Engineer: The target is a carboxypeptidase-like regulatory domain-containing protein from Streptomyces niveus: MTAPPTGEPSTEDASTGTTVVHGFVRTEEGMPVADAVLTLVAPAGTRLDRVATLADGSYILSAPIGGSYLLAATSRAYEPWSRHITVGRDPLVHDLTLSPQEAASPSHPA

The starting binder is a nanobody: EVQLVESGGGVVQPGGSLRLSCVASRIIVSRLAMAWYRQTPGNQRDWLATIISNGRTAYADSVKGRFTVSRDNAKNTVYLQMNSLRPEDTALYYCRDLQNGYWGQGTLVTVSS

In silico complex, binder last:
């Protein structure tokens, strides 16, 4: 393992403005989930950014430095997902795994 | 082992341009989030720009509009085009694999008249 040099990023003396939250959205089996919608929400409920994953499941969202937010992910075939995150000065890597919607069978297809 | 090798640093006058390169080995940059950082003496490394696997990019406010991150997947190389350089852009510039945490050795950029 290679460690970064002394002085790795911290929360001091940050430039003002914006950093990013990024990662991959995958199934429990490790397959990418395309077209999952990621939304970043401020504590007051304001949506700060919203993006959809591409074919490889990747996403990137902009976030104000130094805040706490709700990160939410939705996709048609999967259970909604959300988590509170704290964003510092440095980009945040946040991979997430979506689970299939509950196994309640279709009641009766025909 | 993973290696990230930056190059392209040098001395340039204010208002000038430079293009930095980061050649990677033993990782595939097109499958990862790759970033550029810079560091001045006595300070922490500052994030500047990120390019993620699908090609989307994002920038710190201090460099937005002046710096552009890009990549050449065939060469497994990430670039930072720096335009309208200012004396405060003088720093050691690092490439980073954000997914795995690896850093390059850095390349020095000096902007002075």
């Amino acid at each position: 393992m290679t460690a970064p040099p002394t002085g790795e990023p911290s929360t001091e003396d940050a430039s003002t403005g914006t950093t990013v939250v990024h990662g991959f959205v995958r199934t429990e089996e490790g397959m990418p989930v395309a077209d999952a919608v990621l939304t970043l929400v401020a504590p007051a409920g304001t949506r700060l950014d919203r993006v959809a994953t591409l074919a490889d499941g990747s996403y990137i969202l902009s976030a104000p430095i130094g805040g706490s937010y709700l990160l939410a992910a939705t996709s048609r075939a999967y259970e909604p997902w959300s988590r509170h995150i704290t964003v510092g000065r440095d980009p945040l890597v946040h991979d997430l795994t979506l689970s299939p919607q509950e196994a309640a069978s279709p009641s009766h297809p025909a | 082992e993973v290696q990230l090798v930056e190059s392209g640093g040098g001395v340039v006058q204010p208002g000038g341009s430079l293009r930095l390169s980061c050649v990677a080995s033993r990782i595939i940059v097109s499958r990862l989030a790759m970033a550029w950082y810079r560091q001045t003496p006595g300070n922490q490394r500052d994030w500047l720009a990120t390019i993620i696997s699908n090609g989307r990019t994002a920038y710190a406010d201090s460099v937005k509009g002046r710096f552009t991150v890009s990549r050449d997947n065939a060469k497994n190389t990430v670039y930072l085009q720096m335009n309208s350089l200012r004396p405060e852009d003088t720093a050691l510039y690092y490439c980073r694999d954000l997914q795995n945490g690896y850093w390059g050795q850095g390349t020095l950029v000096t902007v002075s008249s």

Where does it sit?

Analyst: Across several target strands and their adjoining loops. The binder's CDR2 covers the stretch from target V51 to I60 and reaches H22 and F24, which CDR3 also meets. Binder W47 lies against target T19, V20 and P91, while binder Y37, D46 and R96 make polar contacts with target R89 and D90. Numbering is sequential along each chain, not by an antibody scheme. All structures and effects on binding here are computed predictions, not measurements. Each mutant is made from the best design so far, the incumbent, and compared with it.

Engineer: What does R31->L do in CDR1?

Analyst: Predicted binding is weaker. Arginine and leucine both only graze target F24, but binder Q99 loses its contact with that ring, so the cost may be indirect.

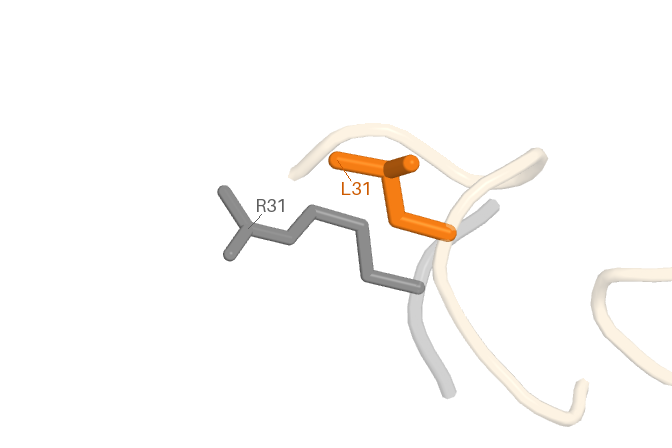
R31->L, with no target residue near enough to draw; close-ups show the old side chain in gray, the new in orange and target residues in blue. Only one of the repeated predictions is pictured each time, with dashes for its possible hydrogen bonds; the text follows the consensus of the predictions, so the two can differ.

Engineer: And T50->P in CDR2?

Analyst: The modelled interaction gets much weaker. Threonine rests against target I60, whereas the proline mutant cannot be placed reliably on the target. Proline removes a backbone NH and restricts the chain, which may distort this part of the binder.

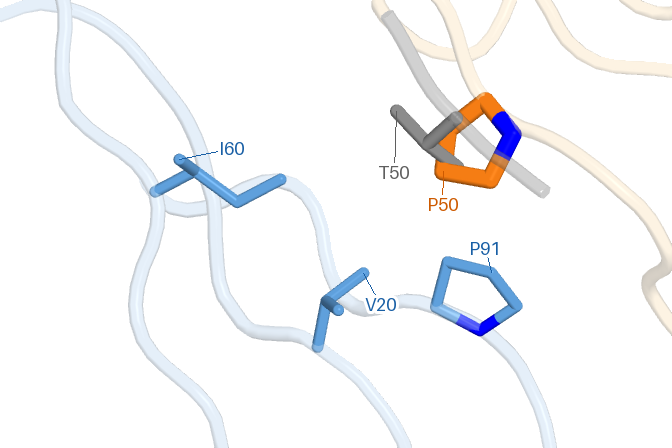
T50->P, with target V20, I60 and P91.

Engineer: What about L98->N in CDR3?

Analyst: Predicted binding is greatly reduced. Leucine lies against target H22, while the polar asparagine merely brushes P91. The binder shifts, gaining contacts with target T18 and L54, but its CDR2 loses packing with target S58 and F24 and a hydrogen bond to the S58 backbone. The leucine probably helps hold the binder in position.

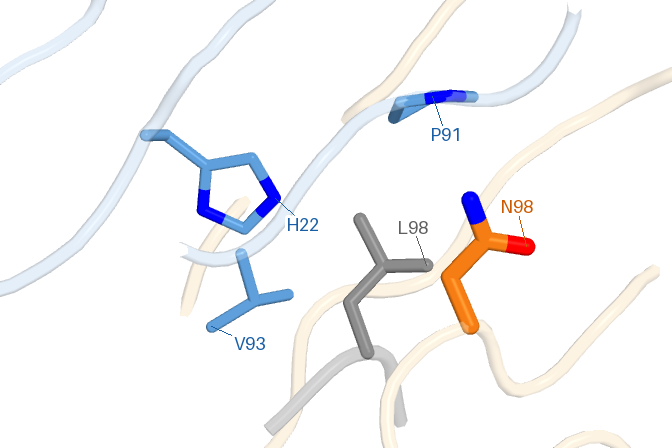
L98->N, with target H22, P91 and V93.

Engineer: How does Y102->D fare, further along CDR3?

Analyst: It weakens predicted binding. Neither residue keeps a lasting contact with the target, yet the binder shifts and its S53 leaves target F24. Any effect of the new charge or the missing ring seems indirect.

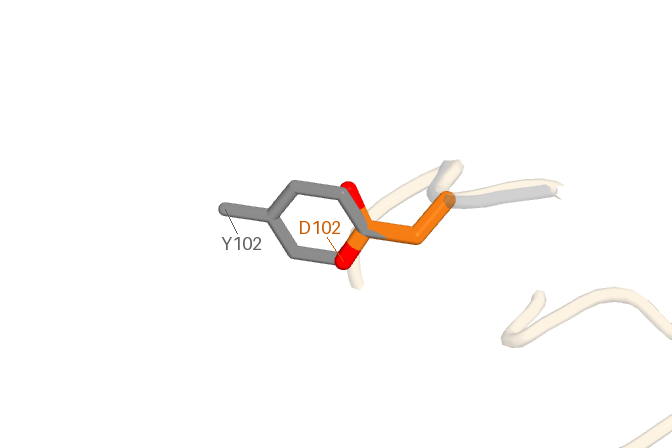
Y102->D, with the old binder laid onto the new pose and no target residue near enough to draw.

Engineer: What happens with R31->Y?

Analyst: The modelled interaction gets weaker. Tyrosine, like arginine, only skims target F24. Binder R56 even gains a hydrogen bond to the backbone of target A52, so the contacts don't explain the decline.

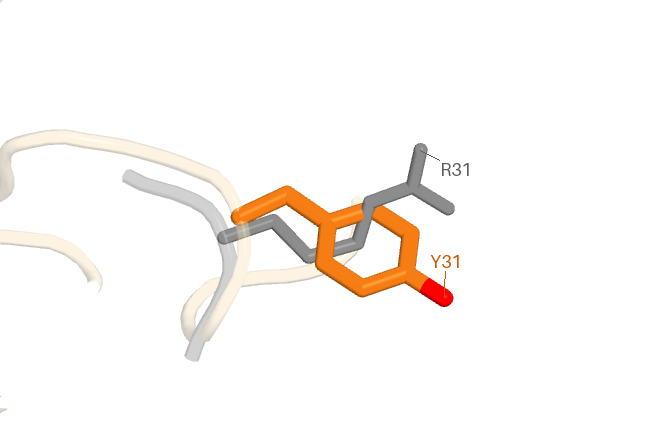
R31->Y, with no target residue in drawing range.

Engineer: And Y102->S?

Analyst: Predicted binding is essentially unchanged, and the incumbent stays. Serine has no persistent target contact, just as tyrosine has none. Binder Q99 loses its packing with target F24, which cautions against blaming that same loss for the R31->L result.

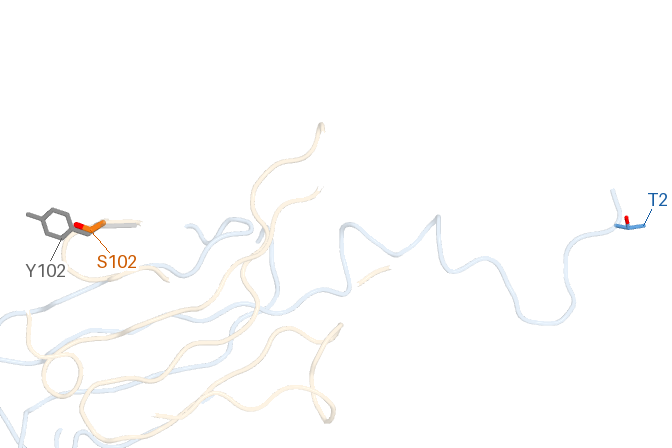
Y102->S, with target T2.

Engineer: What does Q99->I do in CDR3?

Analyst: Predicted binding is far weaker. Glutamine sits against target F24, but with isoleucine no dependable arrangement of the complex emerges. A branched, wholly nonpolar side chain may be a poor substitute for a flexible one with a polar tip.

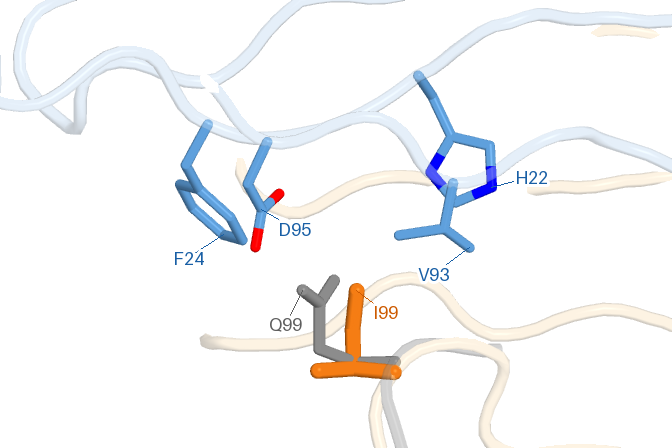
Q99->I laid onto the earlier design's pose, with target H22, F24, V93 and D95.

Engineer: How about S53->G in CDR2?

Analyst: That sharply reduces predicted binding. Serine contacts target F24 and hydrogen-bonds to target D56 and S58, all of which glycine hardly reaches. The binder shifts, and its N54 loses its hold on target L54 and S58, although its R56 gains contacts with target A52 and L54. The serine hydroxyl likely anchors this turn, and glycine may also loosen the backbone.

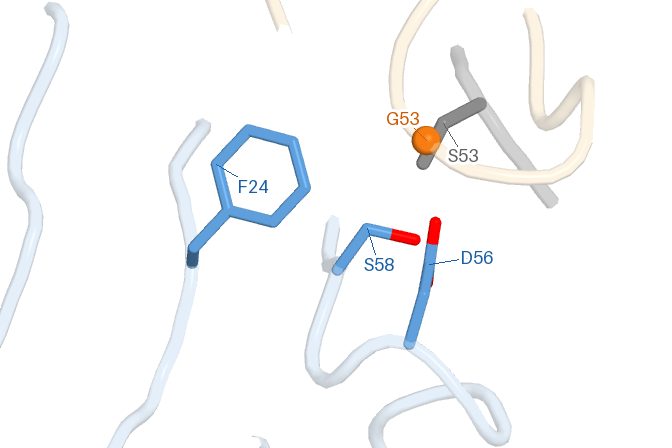
S53->G, with target F24, D56 and S58.

Engineer: And Y102->G?

Analyst: Predicted binding is reduced. The position has no stable target contact before or after, so the interface offers no explanation. Since serine is tolerated, loss of the ring alone cannot account for it.

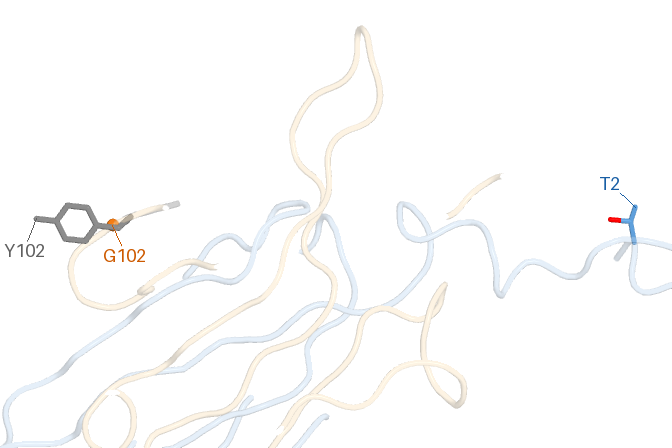
Y102->G, with target T2.

Engineer: What comes of T50->Q?

Analyst: A much weaker modelled interaction. Threonine's contact with target I60 gives way to a complex with no trustworthy placement. Taken with proline, this suggests that a compact residue with an ordinary backbone suits the space.

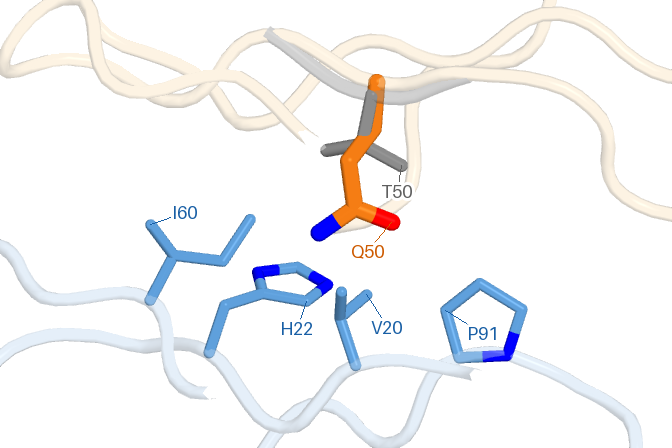
T50->Q laid onto the earlier design's pose, with target V20, H22, I60 and P91.

Engineer: What about N54->S in CDR2?

Analyst: Predicted binding is improved, and this mutant becomes the incumbent. Serine keeps the contact with target L54 and a hydrogen bond to target S58. Asparagine's bond to the S58 backbone goes, and serine's own backbone bonds to target D56. Binder R56 also gains a hydrogen bond to the target A52 backbone and contact with target L54. The shorter side chain may let the loop settle more snugly.

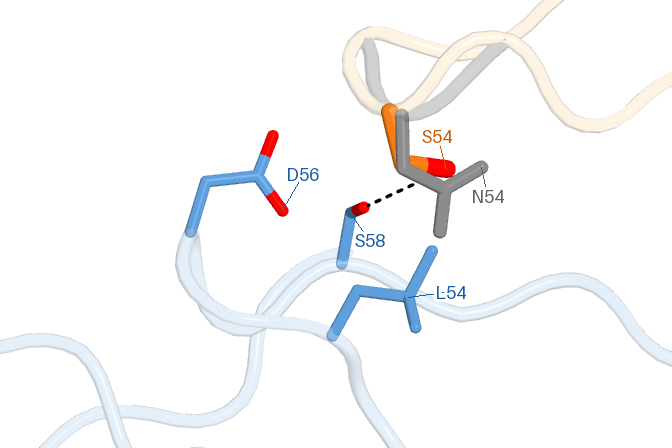
N54->S, with target L54, D56 and S58.

Engineer: With S54 carried forward, what does R56->K do in the same loop?

Analyst: The modelled interaction gets weaker. Lysine still lies along target L54 and I60, but lacks arginine's hydrogen bond to the target A52 backbone. The charge is the same, so the reach and bonding geometry of the guanidinium group probably matter.

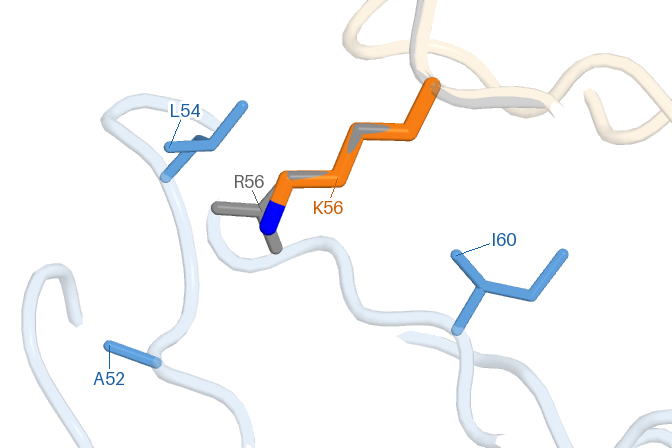
R56->K, with the old binder laid onto the new pose and target A52, L54 and I60.

Engineer: And L98->N on this incumbent?

Analyst: Predicted binding is weaker here too. Leucine now rests on target H22 and P91, whereas asparagine only grazes those and V93. Binder Y37 and R96 also lose their hydrogen bond and salt bridge to target D90, suggesting that the leucine supports neighbouring polar contacts.

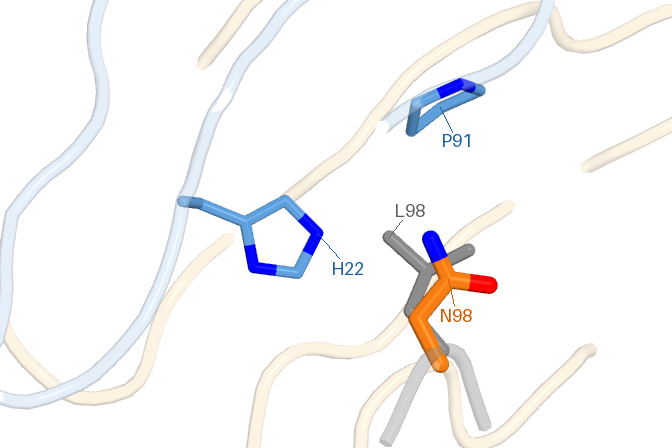
L98->N, with target H22 and P91.

Engineer: How does Q99->R fare?

Analyst: Predicted binding is stronger, making this the incumbent, with both S54 and R99. In the previous incumbent, glutamine only brushes target H22, F24 and V93. Arginine lies against F24 and forms a salt bridge with target D95. Its long chain and positive tip appear to suit a ring beside an acid, as isoleucine's would not. The gain comes despite binder I52 losing contact with target H22, and binder S53 with F24.

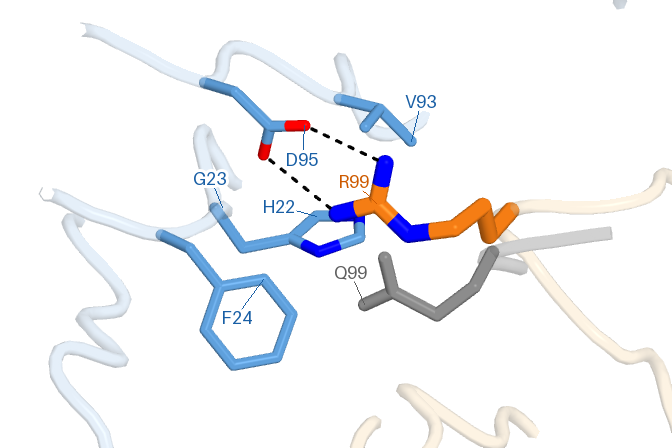
Q99->R, with target H22, G23, F24, V93 and D95.

Engineer: What does A58->W do in CDR2?

Analyst: It greatly weakens predicted binding. Alanine sits against target I60, while tryptophan meets target P91 with the binder docked differently. The large ring probably cannot fit where the methyl group does.

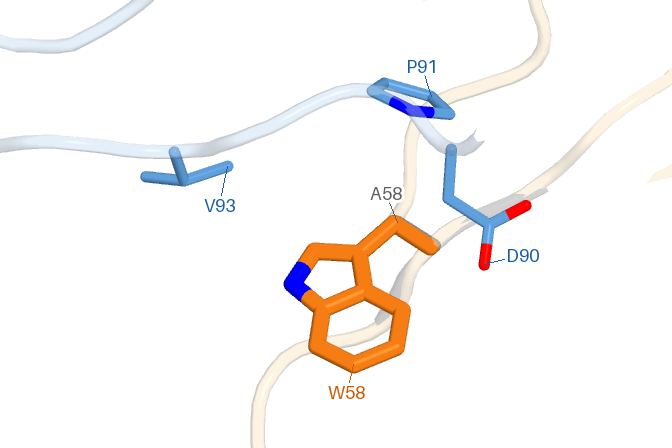
A58->W, with the old binder laid onto the new pose and target D90, P91 and V93.

Engineer: And L98->G?

Analyst: The modelled interaction gets far weaker. Leucine's packing with target H22 and P91 disappears, and the binder takes another orientation, with glycine just skimming target I60. Together with both asparagine mutants, this points to a need for hydrophobic bulk here.

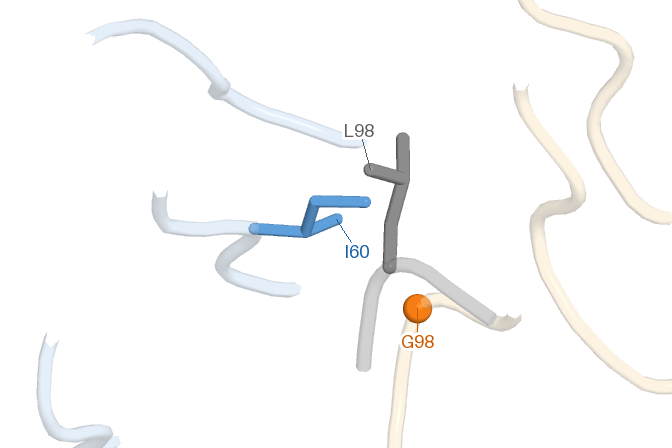
L98->G, with the old binder laid onto the new pose and target I60.

Engineer: What about A58->Y?

Analyst: Predicted binding is sharply reduced. Alanine fits against target I60, but the tyrosine mutant finds no convincing position on the target. As with tryptophan, crowding is the likely cause.

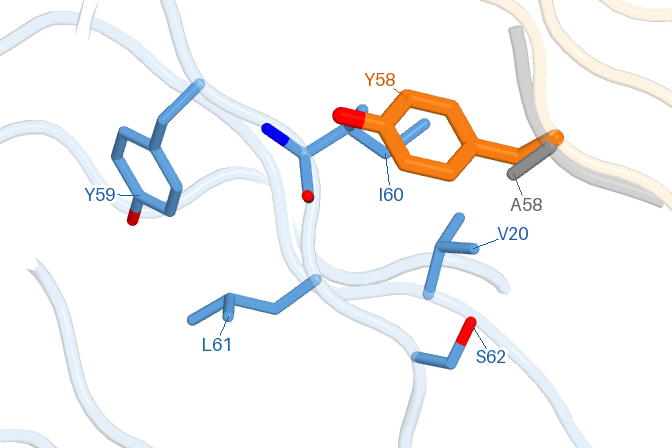
A58->Y laid onto the earlier design's pose, with target V20, Y59, I60, L61 and S62.

Engineer: How does I52->W fare in CDR2?

Analyst: Predicted binding is much weaker. Isoleucine lies across target S58, Y59 and I60, and with tryptophan the docking becomes uncertain. Both are hydrophobic, so size and shape are probably what this strand discriminates between.

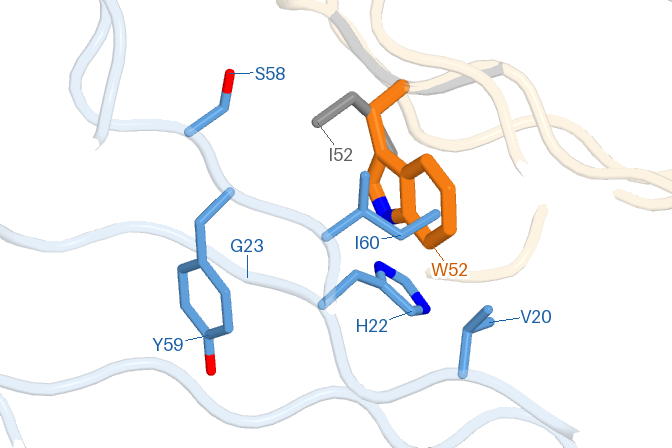
I52->W laid onto the earlier design's pose, with target V20, H22, G23, S58, Y59 and I60.

Engineer: And R31->L on the current incumbent?

Analyst: Predicted binding is about the same, so the edit is not kept. Either residue makes only glancing contact with target F24. The same edit weakens the modelled interaction in the starting design, so its effect seems to depend on the rest of the binder, perhaps on what occupies position 99.

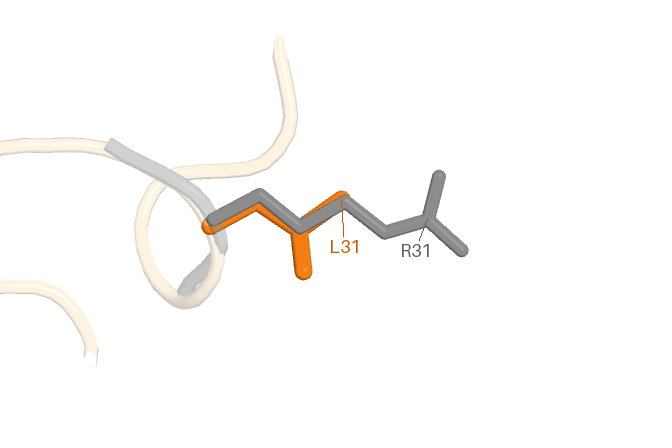
R31->L, with no target residue close enough to show.

Engineer: Which design is best overall?

Analyst: The one carrying N54->S/Q99->R: EVQLVESGGGVVQPGGSLRLSCVASRIIVSRLAMAWYRQTPGNQRDWLATIISSGRTAYADSVKGRFTVSRDNAKNTVYLQMNSLRPEDTALYYCRDLRNGYWGQGTLVTVSS

Its predicted binding is far stronger than the starting design's, and its interface is modelled with confidence. Binder Q44 and the backbone of R45 also hydrogen-bond to target R89 in this complex, though neither is edited.

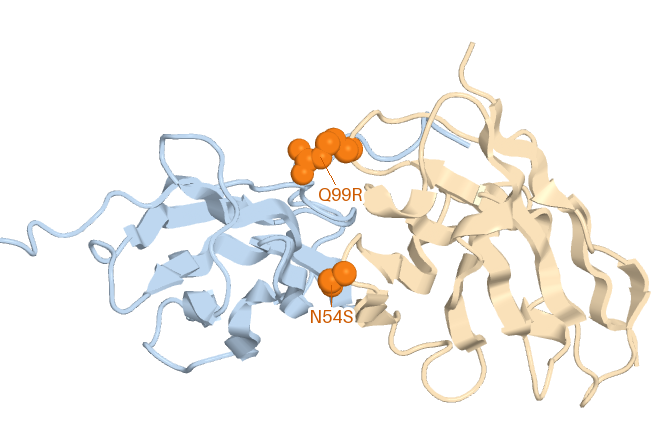
The whole final complex, with the target in pale blue, the binder in pale orange and the side chains from N54->S/Q99->R as orange spheres.

Engineer: So what does this target want from a binder?

Analyst: The predictions favor a close fit around target I60, provided by binder T50, I52 and a small A58. Beside them, they favor short hydroxyl side chains at binder 53 and 54, bonding to target D56 and S58, and arginine at binder 56 to reach the target A52 backbone. In CDR3, they favor a hydrophobic leucine at 98 against target H22 and P91, and arginine at 99 to span target F24 and D95. Binder W47 on the hydrophobic patch, and Y37, D46 and R96 at the target's charged loop, complete the interface, though no mutant tests them.

The predictions disfavor large aromatics at binder 52 or 58, proline or glutamine at 50, glycine at 53, lysine at 56, asparagine or glycine at 98, and isoleucine at 99. Binder positions 31 and 102 make little or no target contact, and none of the edits tried there improves predicted binding.